# Editing a nanobody against a cupin protein

The target is a cupin type-2 domain-containing protein from Bacillota.

Target sequence: MVSTEKNELGLLFQGPNFVVVKKGGKAGEKVENHNHPEANVVFTVVKGKVDVQLNQEEQHVLTPGTVLHFNGDNFIQATLVEDSEFIVTLVHKPE

Starting nanobody: QVQLQESGGGLVQAGGSLRLSCTTSGRTFDIDIMSWFRQAPGEEREFVGAIRWFGGKTDYADSVKGRFTISRDNAKNTFYLQMNSLKTEDTAVYYCAADLFGIRAKNDDYDYWGQGTQVTVSS

Predicted complex (target, then binder):
Amino acid sequence: MVSTEKNELGLLFQGPNFVVVKKGGKAGEKVENHNHPEANVVFTVVKGKVDVQLNQEEQHVLTPGTVLHFNGDNFIQATLVEDSEFIVTLVHKPE
Amino acid sequence: QVQLQESGGGLVQAGGSLRLSCTTSGRTFDIDIMSWFRQAPGEEREFVGAIRWFGGKTDYADSVKGRFTISRDNAKNTFYLQMNSLKTEDTAVYYCAADLFGIRAKNDDYDYWGQGTQVTVSS
Repeated sequence: MVSTEKNELGLLFQGPNFVVVKKGGKAGEKVENHNHPEANVVFTVVKGKVDVQLNQEEQHVLTPGTVLHFNGDNFIQATLVEDSEFIVTLVHKPE
Repeated sequence: QVQLQESGGGLVQAGGSLRLSCTTSGRTFDIDIMSWFRQAPGEEREFVGAIRWFGGKTDYADSVKGRFTISRDNAKNTFYLQMNSLKTEDTAVYYCAADLFGIRAKNDDYDYWGQGTQVTVSS
């Protein structure tokens, strides 16, 4: 087969210039402030509601089906407003 | 990509010390959290401790606080678990793990795992 399907938490795919991970947690749990300077970050909510803050300033309340992109030089932190699952795709910058 | 390799396991007497190493390679800038887990035969995998890439904040399971210390050496791309005052209940296979986008250090949904190294504590 030329394709692979996955839906478990953790590492989903690892390609030459991208990584896809799926994460989930309970309401009130947090992603602590950090960044991924060698990547563009694509953040997709698949279940629940996630309150994302970029650089401790720019706020986005994300719901299922909403996709957020940002340059990985920027810092992200997040709070799960309810039990949530989300997918993060890191697209590695050239070089 | 991220690759992890544990080393330093072995047989040690109760009350002794042992230092485990986890060598990381590949795109280590993708890593948010590094952790140690352990699993004894017939038991579930148990969180031991973690260190955050940014800031170096550490967190430990209550069962190992004061006895185990996690540290890192960025020049060697290596994370360590220093285990002191070892007890027979510390006998397990120890795994290092890396998470690229962590919610909680003690969740078992880590993205990358090493192969494990056996630690046996004899009385």

The target's site combines hydrophobic strand residues, including Val31, Phe43, Phe86 and Leu90, with charged Lys23 and Glu29 and loops bearing Glu32, His34, His36 and Glu38. All structures and outcomes here are a prediction model's expectations, not measurements, and real binding may differ.

Each round edits the working design, the best nanobody so far. Numbering runs sequentially along each chain rather than following an antibody scheme.

## Round 1: Histidine in place of Asp99

Q: Binder Asp99, in CDR3, forms a salt bridge with target Lys23. How does histidine compare?

A: The variant ranks far worse, with no reliable placement on the target. Losing the charge may contribute, as may fitting a ring beside the lysine.

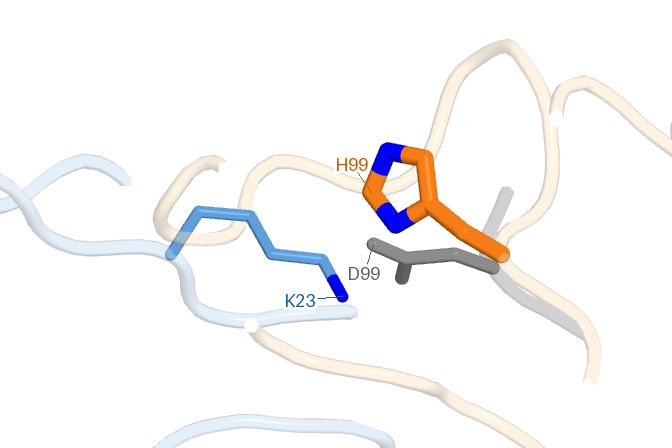
Histidine (orange) in place of Asp99 (gray), overlaid on the earlier pose beside target Lys23 (blue). These views use one predicted model apiece and draw its polar contacts as dashes; the text follows the consensus of the predictions, so the two can differ.

## Round 2: Glutamine in place of Arg52, leucine in place of both Phe101 and Gly102

Q: Binder Arg52 pairs with target Glu32, which Gly102 grazes. Binder Phe101 sits among target Val31, His34, His36, Phe43, Ile76, Phe86 and Val88. What happens?

A: This ranks far worse, and its pose is uncertain. A lost salt bridge, altered pocket packing or crowding where glycine sat could each be responsible.

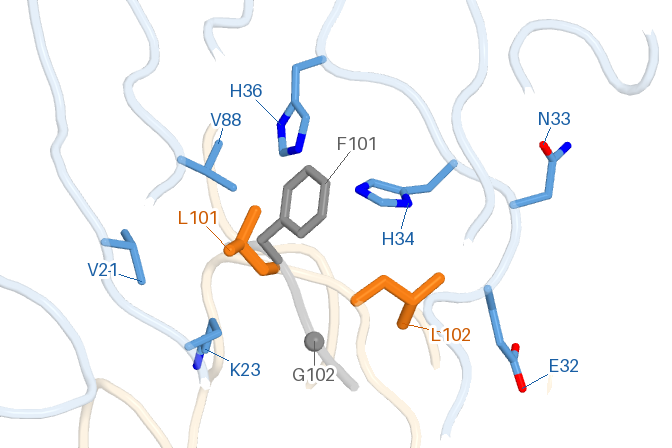
Leucines in place of Phe101 and Gly102, near target Glu32, His34 and Val88.

## Round 3: Tyrosine in place of Phe101, glutamine in place of Asp109, serine in place of Asp111

Q: Binder Phe101 fills the pocket, Asp109 brushes target Lys23, and Asp111 bonds to that lysine and target Leu11's backbone. Where does the variant rank?

A: Far worse, with no dependable complex. Burying a hydroxyl or removing acids near the lysine may be costly.

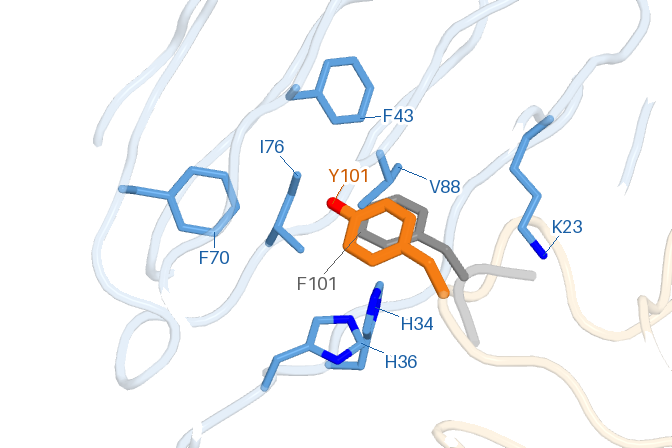
Tyrosine in place of Phe101, among target Phe43, Phe70 and Ile76.

## Round 4: Tyrosine in place of Phe54, Lys57 and Phe101

Q: Binder Phe54 touches target His34, Lys57 pairs with target Glu32, and Phe101 occupies the pocket. How do tyrosines fare?

A: They rank far worse, leaving the pose unresolved. Binder Tyr101 recurs from round 3, which casts suspicion on its hydroxyl without isolating it.

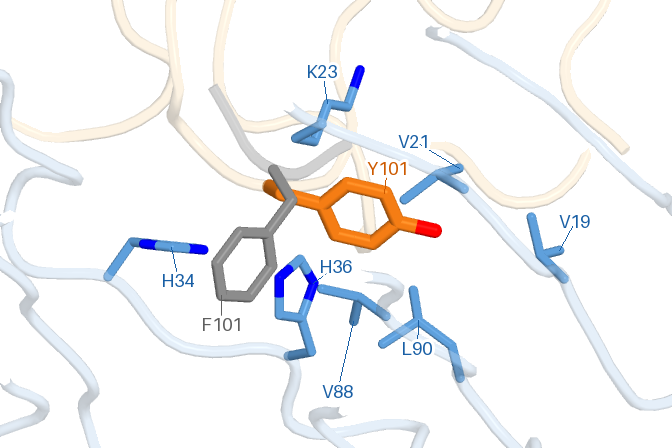
Tyrosine in place of Phe101, overlaid on the earlier pose near target His34, His36 and Val88.

## Round 5: Leucine in place of Lys57

Q: Binder Lys57 makes a salt bridge to target Glu32. What does leucine do?

A: The design ranks about the same and is not kept. Leu57 makes no lasting contact, and binder Arg52 also loses its bridge to Glu32, suggesting these pairings contribute little. Binder Thr28 replaces Arg27 against target His92.

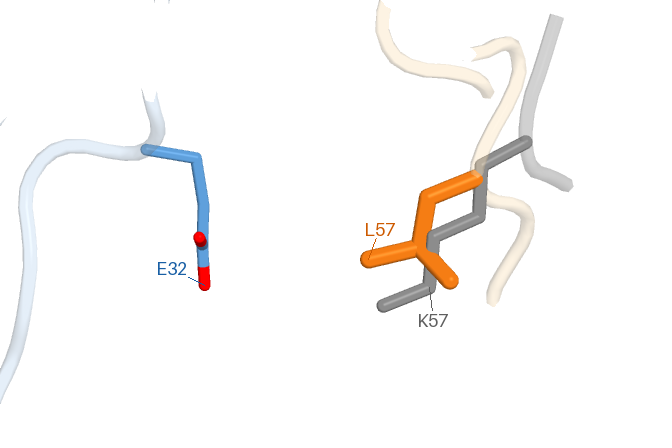
Leucine in place of Lys57, with target Glu32.

## Round 6: Alanine in place of Gly102, phenylalanine in place of Ile103, glutamate in place of Tyr112

Q: Binder Gly102 skims target Val31, Ile103 rests against target Gly24 and Phe86, and Tyr112 meets target Leu11 and Gln14. What follows?

A: The combination ranks far worse and finds no convincing pose. Added bulk may crowd CDR3, or glutamate may poorly replace an aromatic ring beside leucine.

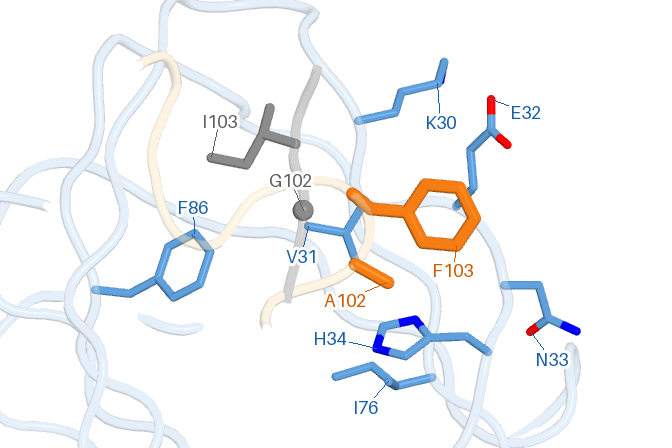
Phenylalanine in place of Ile103 and alanine in place of Gly102, overlaid on the earlier pose near target Val31 and Phe86.

## Round 7: Serine in place of Phe29

Q: Binder Phe29, in CDR1, lies against target Glu38. How does serine compare?

A: It ranks better and enters the working design. Ser29 keeps the contact and adds a hydrogen bond to Glu38; a hydroxyl likely suits the carboxylate better than a nonpolar ring does. Binder Asp111 also reaches target Gly10.

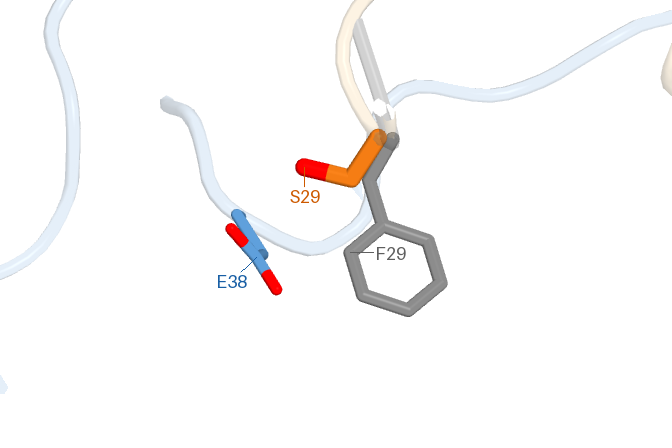
Serine in place of Phe29, beside target Glu38.

## Round 8: Leucine in place of Arg27, tyrosine in place of Phe54, glutamine in place of Asn107

Q: Binder Arg27 now bonds to target Glu38 and His92, Phe54 touches target Phe75, and Asn107 has no regular partner. What changes?

A: The ranking holds roughly level, so the working design stays. Leu27 and Tyr54 preserve the packing, and Gln107 remains free. The salt bridges of binder Arg27 and Arg104 disappear, suggesting neither is essential.

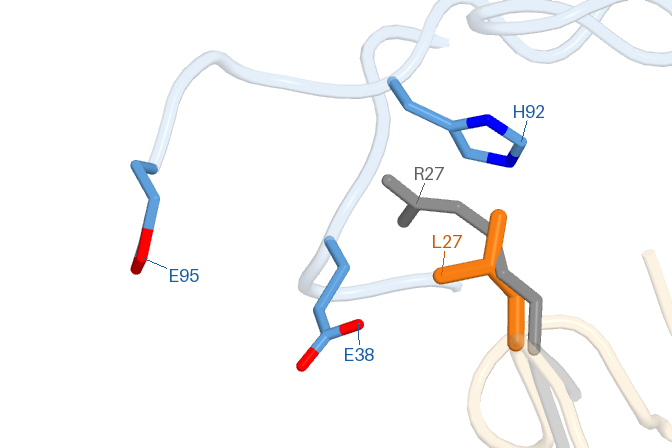
Leucine in place of Arg27, near target Glu38 and His92.

## Round 9: Histidine in place of Asp30, lysine in place of Phe101, glutamine in place of Asn107

Q: Binder Asp30 contacts target His36, Leu90 and His92, Phe101 fills the pocket, and Asn107 is unengaged. What results?

A: The design ranks far worse, without a trustworthy pose. Burying lysine's charge is a plausible cause, though the other edits may contribute.

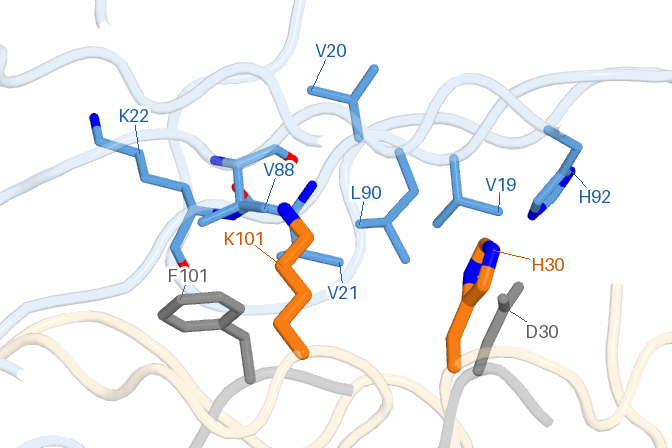
Lysine in place of Phe101 and histidine in place of Asp30, overlaid on the earlier pose near target Val88, Leu90 and His92.

## Round 10: Histidine in place of Lys57

Q: Binder Lys57 still pairs with target Glu32. How does histidine fare?

A: It ranks about the same and is set aside. His57 only grazes Glu32, again suggesting a dispensable salt bridge.

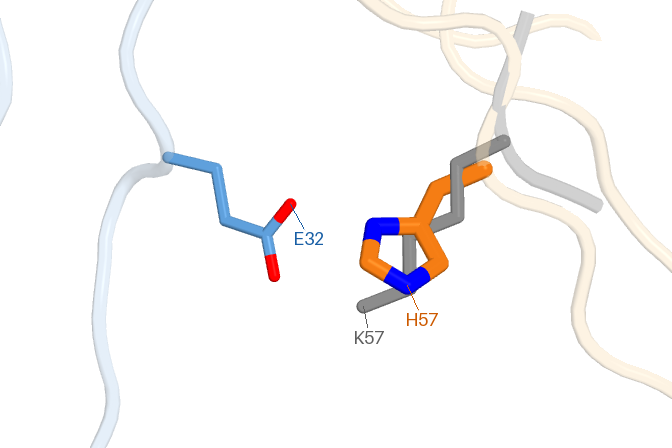
Histidine in place of Lys57, with target Glu32.

## Round 11: Valine in place of Asp30, glutamine in place of Asp99, tryptophan in place of Tyr112

Q: Binder Asp30 meets target His36, Leu90 and His92; Asp99 pairs with target Lys23; Tyr112 contacts target Leu11 and Gln14. Where does this set rank?

A: About level, and it is not adopted. Val30 retains only the Leu90 contact, Gln99 hydrogen-bonds to Lys23, and Trp112 additionally reaches target Val19, which binder Leu100 releases. Gains may offset losses, and position 99 apparently can manage without a charge here.

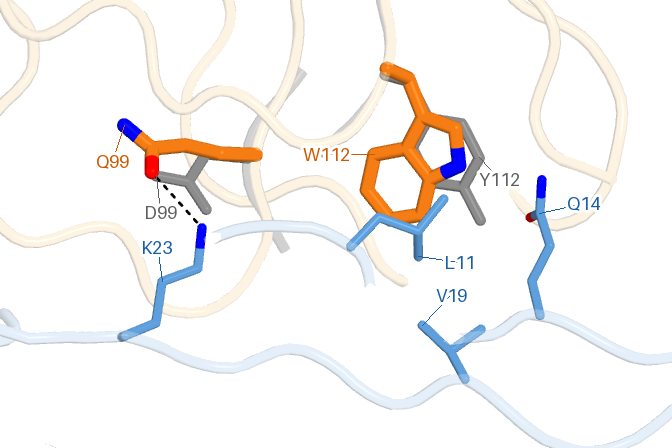
Tryptophan in place of Tyr112 and glutamine in place of Asp99, with target Leu11, Gln14, Val19 and Lys23.

## Round 12: Tyrosine in place of Arg27, tryptophan in place of Ile103, serine in place of Asp111

Q: Binder Arg27 bonds to target Glu38 and His92, Ile103 touches target Gly24 and Phe86, and Asp111 bonds to target Leu11 and Lys23. What is the effect?

A: The variant ranks worse. Trp103 spreads onto target Val31 and Leu80, but Tyr27 and Ser111 lose the polar bonds, and binder Phe101 leaves target His36. Broader packing seemingly cannot repay those losses.

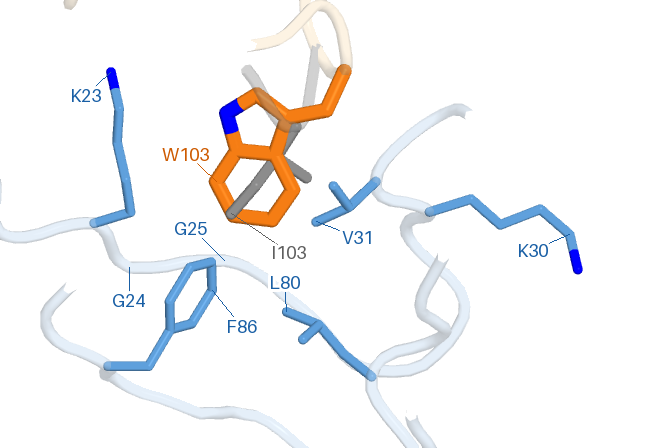
Tryptophan in place of Ile103, among target Gly24, Val31, Leu80 and Phe86.

## Round 13: Arginine in place of Phe54

Q: Binder Phe54 leans on target Phe75. What does arginine do?

A: The ranking hardly moves, and the working design stands. Arg54 instead touches target Pro37 and hydrogen-bonds to target Asn35's backbone, apparently an even trade.

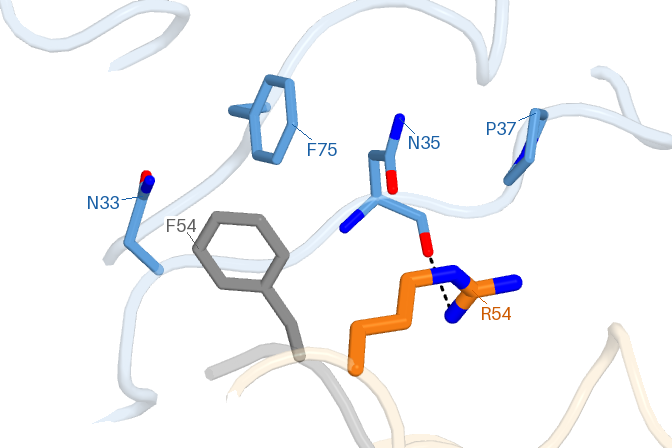
Arginine in place of Phe54, near target Asn35, Pro37 and Phe75.

## Round 14: Glutamate in place of Asp30

Q: Binder Asp30 touches target Leu90 and hydrogen-bonds to target His92 and, through its own backbone, His36. How does a longer acid compare?

A: It ranks worse. Glu30 keeps only its His92 contacts. The extra length may lift CDR1 off Leu90, a contact that valine preserves in round 11.

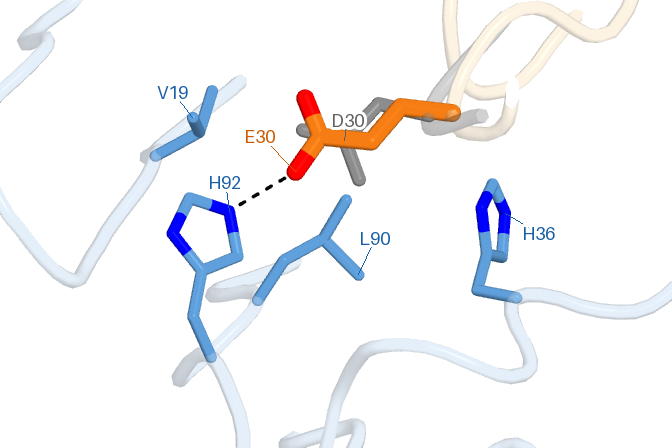
Glutamate in place of Asp30, with target His36, Leu90 and His92.

## Round 15: Glutamate in place of Phe54, valine in place of Ile103, asparagine in place of Arg104

Q: Binder Phe54 touches target Phe75; Ile103 meets target Lys23, Gly24, Glu29 and Phe86; Arg104 pairs with that glutamate. What happens?

A: Together they rank better, and all carry forward. Glu54 stays on Phe75, Val103 contacts target Gly24, Leu80 and Phe86, and Asn104 hydrogen-bonds to Glu29. Smaller side chains may seat CDR3 more comfortably, but no edit is tested alone.

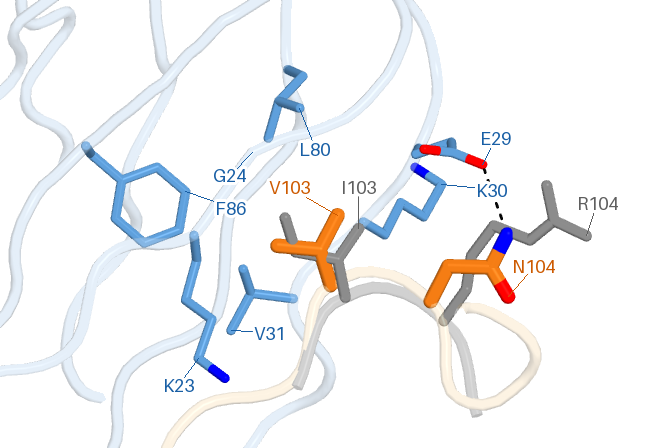
Valine in place of Ile103 and asparagine in place of Arg104, near target Glu29, Leu80 and Phe86.

## Round 16: Arginine in place of Asp32

Q: Binder Asp32 rests against target His34. What does reversing its charge do?

A: The result ranks worse. Arg32 gains bonds to target Asn35, His36 and Glu38, but binder Ser29 loses its Glu38 packing and Asp30 releases target His36 and Leu90. Arginine probably displaces its CDR1 neighbors.

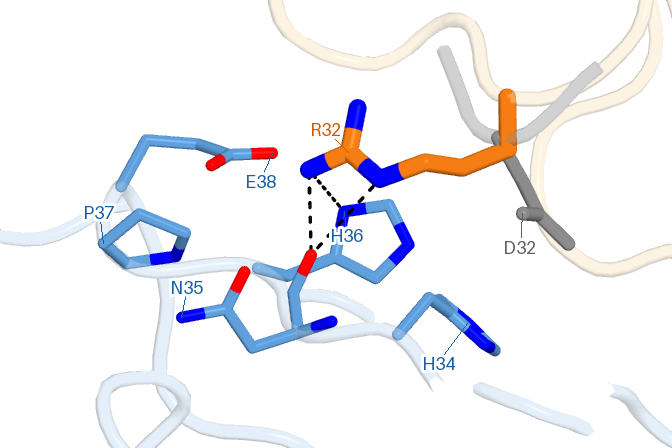
Arginine in place of Asp32, beside target His34, Asn35, His36 and Glu38.

## Round 17: Leucine in place of Trp53, serine in place of Lys57, isoleucine in place of Phe101

Q: Binder Trp53 has no consistent partner, Lys57 now just brushes target Glu32, and Phe101 fills the pocket. How does this variant fare?

A: It ranks about the same and is not retained. Leu53 and Ser57 stay unengaged, while Ile101 touches target Lys23, Val31, His34 and Val88. The pocket apparently accepts a nonaromatic hydrophobe in this setting.

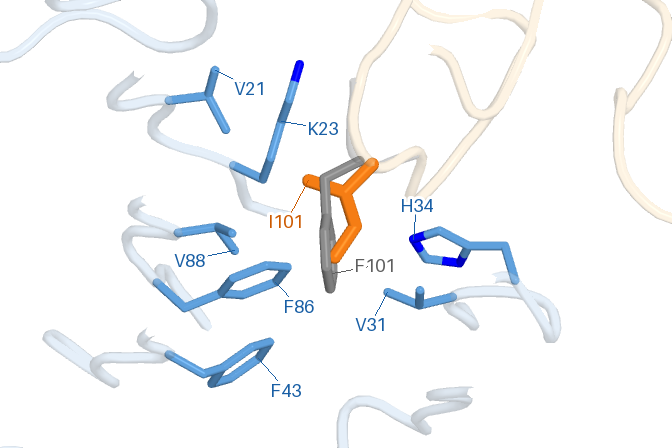
Isoleucine in place of Phe101, among target Lys23, Val31, His34 and Val88.

## Round 18: Tyrosine in place of both Leu100 and Phe101, lysine in place of Asn104

Q: Binder Leu100 contacts target Val19, Val21 and His36, Phe101 occupies the pocket, and Asn104 bonds to target Glu29. Where does this rank?

A: Far worse, with no credible placement. Larger, more polar rings may fit these hydrophobic surfaces poorly. Every variant with Tyr101 fares similarly, though each carries other edits.

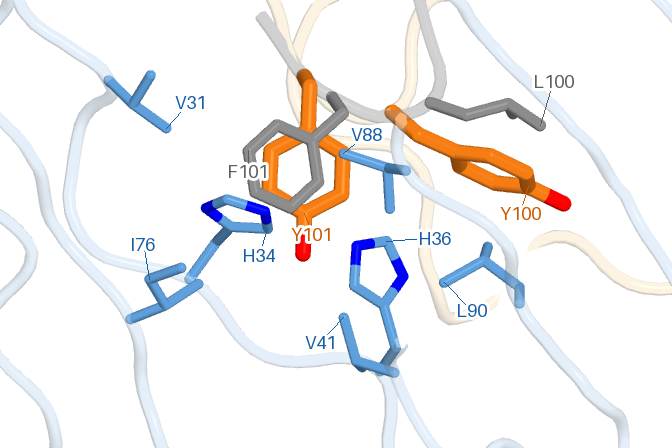
Tyrosines in place of Leu100 and Phe101, near target His36, Ile76 and Val88.

## Round 19: Leucine in place of Trp53, arginine in place of Asn107, glutamate in place of Asp108

Q: Binder Trp53 and Asp108 lack stable contacts, and Asn107 skims target Glu29. What results?

A: This ranks better and becomes the working design. Arg107 forms a salt bridge with Glu29 and hydrogen-bonds to target Gly24's backbone, while binder Phe101 and Asp109 gain packing against target Lys23 and Leu9, respectively. Leu53 and Glu108 remain unengaged. The new bonds may explain the gain, though the edits are not separated.

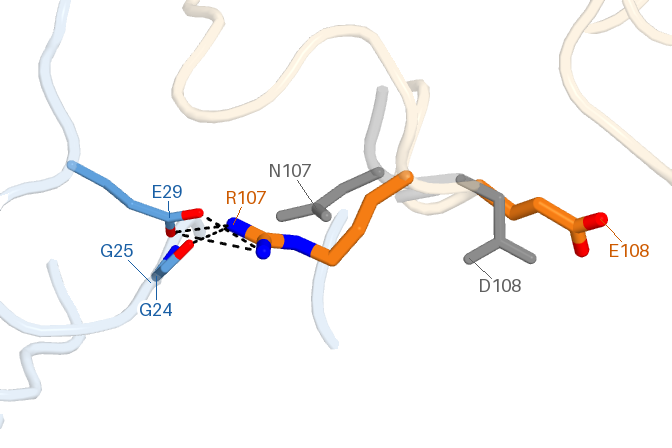
Arginine in place of Asn107 and glutamate in place of Asp108, with target Gly24, Gly25 and Glu29.

## The final design

The overall best combines the edits of rounds 7, 15 and 19. It ranks far better than the start, with a confidently predicted interface.

Final sequence: QVQLQESGGGLVQAGGSLRLSCTTSGRTSDIDIMSWFRQAPGEEREFVGAIRLEGGKTDYADSVKGRFTISRDNAKNTFYLQMNSLKTEDTAVYYCAADLFGVNAKREDYDYWGQGTQVTVSS

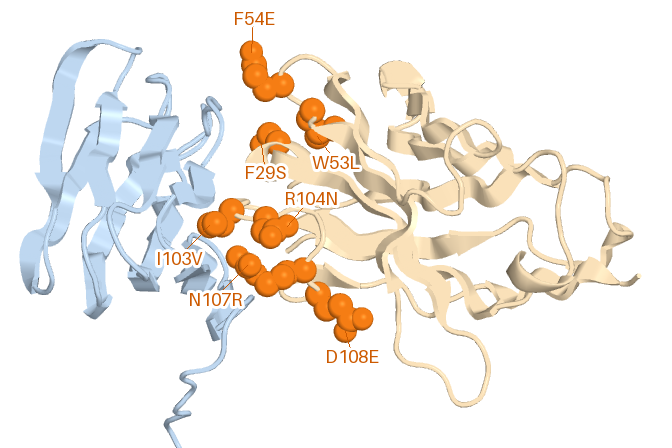
The final complex, with the target pale blue, the binder pale orange and the changed side chains as orange spheres.

## What this target wants

The predictions favor an interface centered on the binder's CDR3. Position 101 suits a hydrophobic side chain in the pocket, with phenylalanine retained and isoleucine tolerated. Beside it, the best design has leucine at 100, glycine at 102 and compact valine at 103. Binder Asp99 and Asp111 complement target Lys23, Asn104 and Arg107 engage target Glu29, and an aromatic residue at 112 covers target Leu11 and Gln14.

In CDR1, they favor a small hydrogen-bond donor at 29 facing target Glu38 and a short residue at 30 against target Leu90. CDR2 positions 53, 54 and 57 appear permissive.

They disfavor histidine at binder position 99, glutamate at 30 and arginine at 32. Combined edits also argue against tyrosine or lysine at 101 and serine at 111. Larger side chains bring no predicted benefit when their new contacts come at the expense of their neighbors' fit.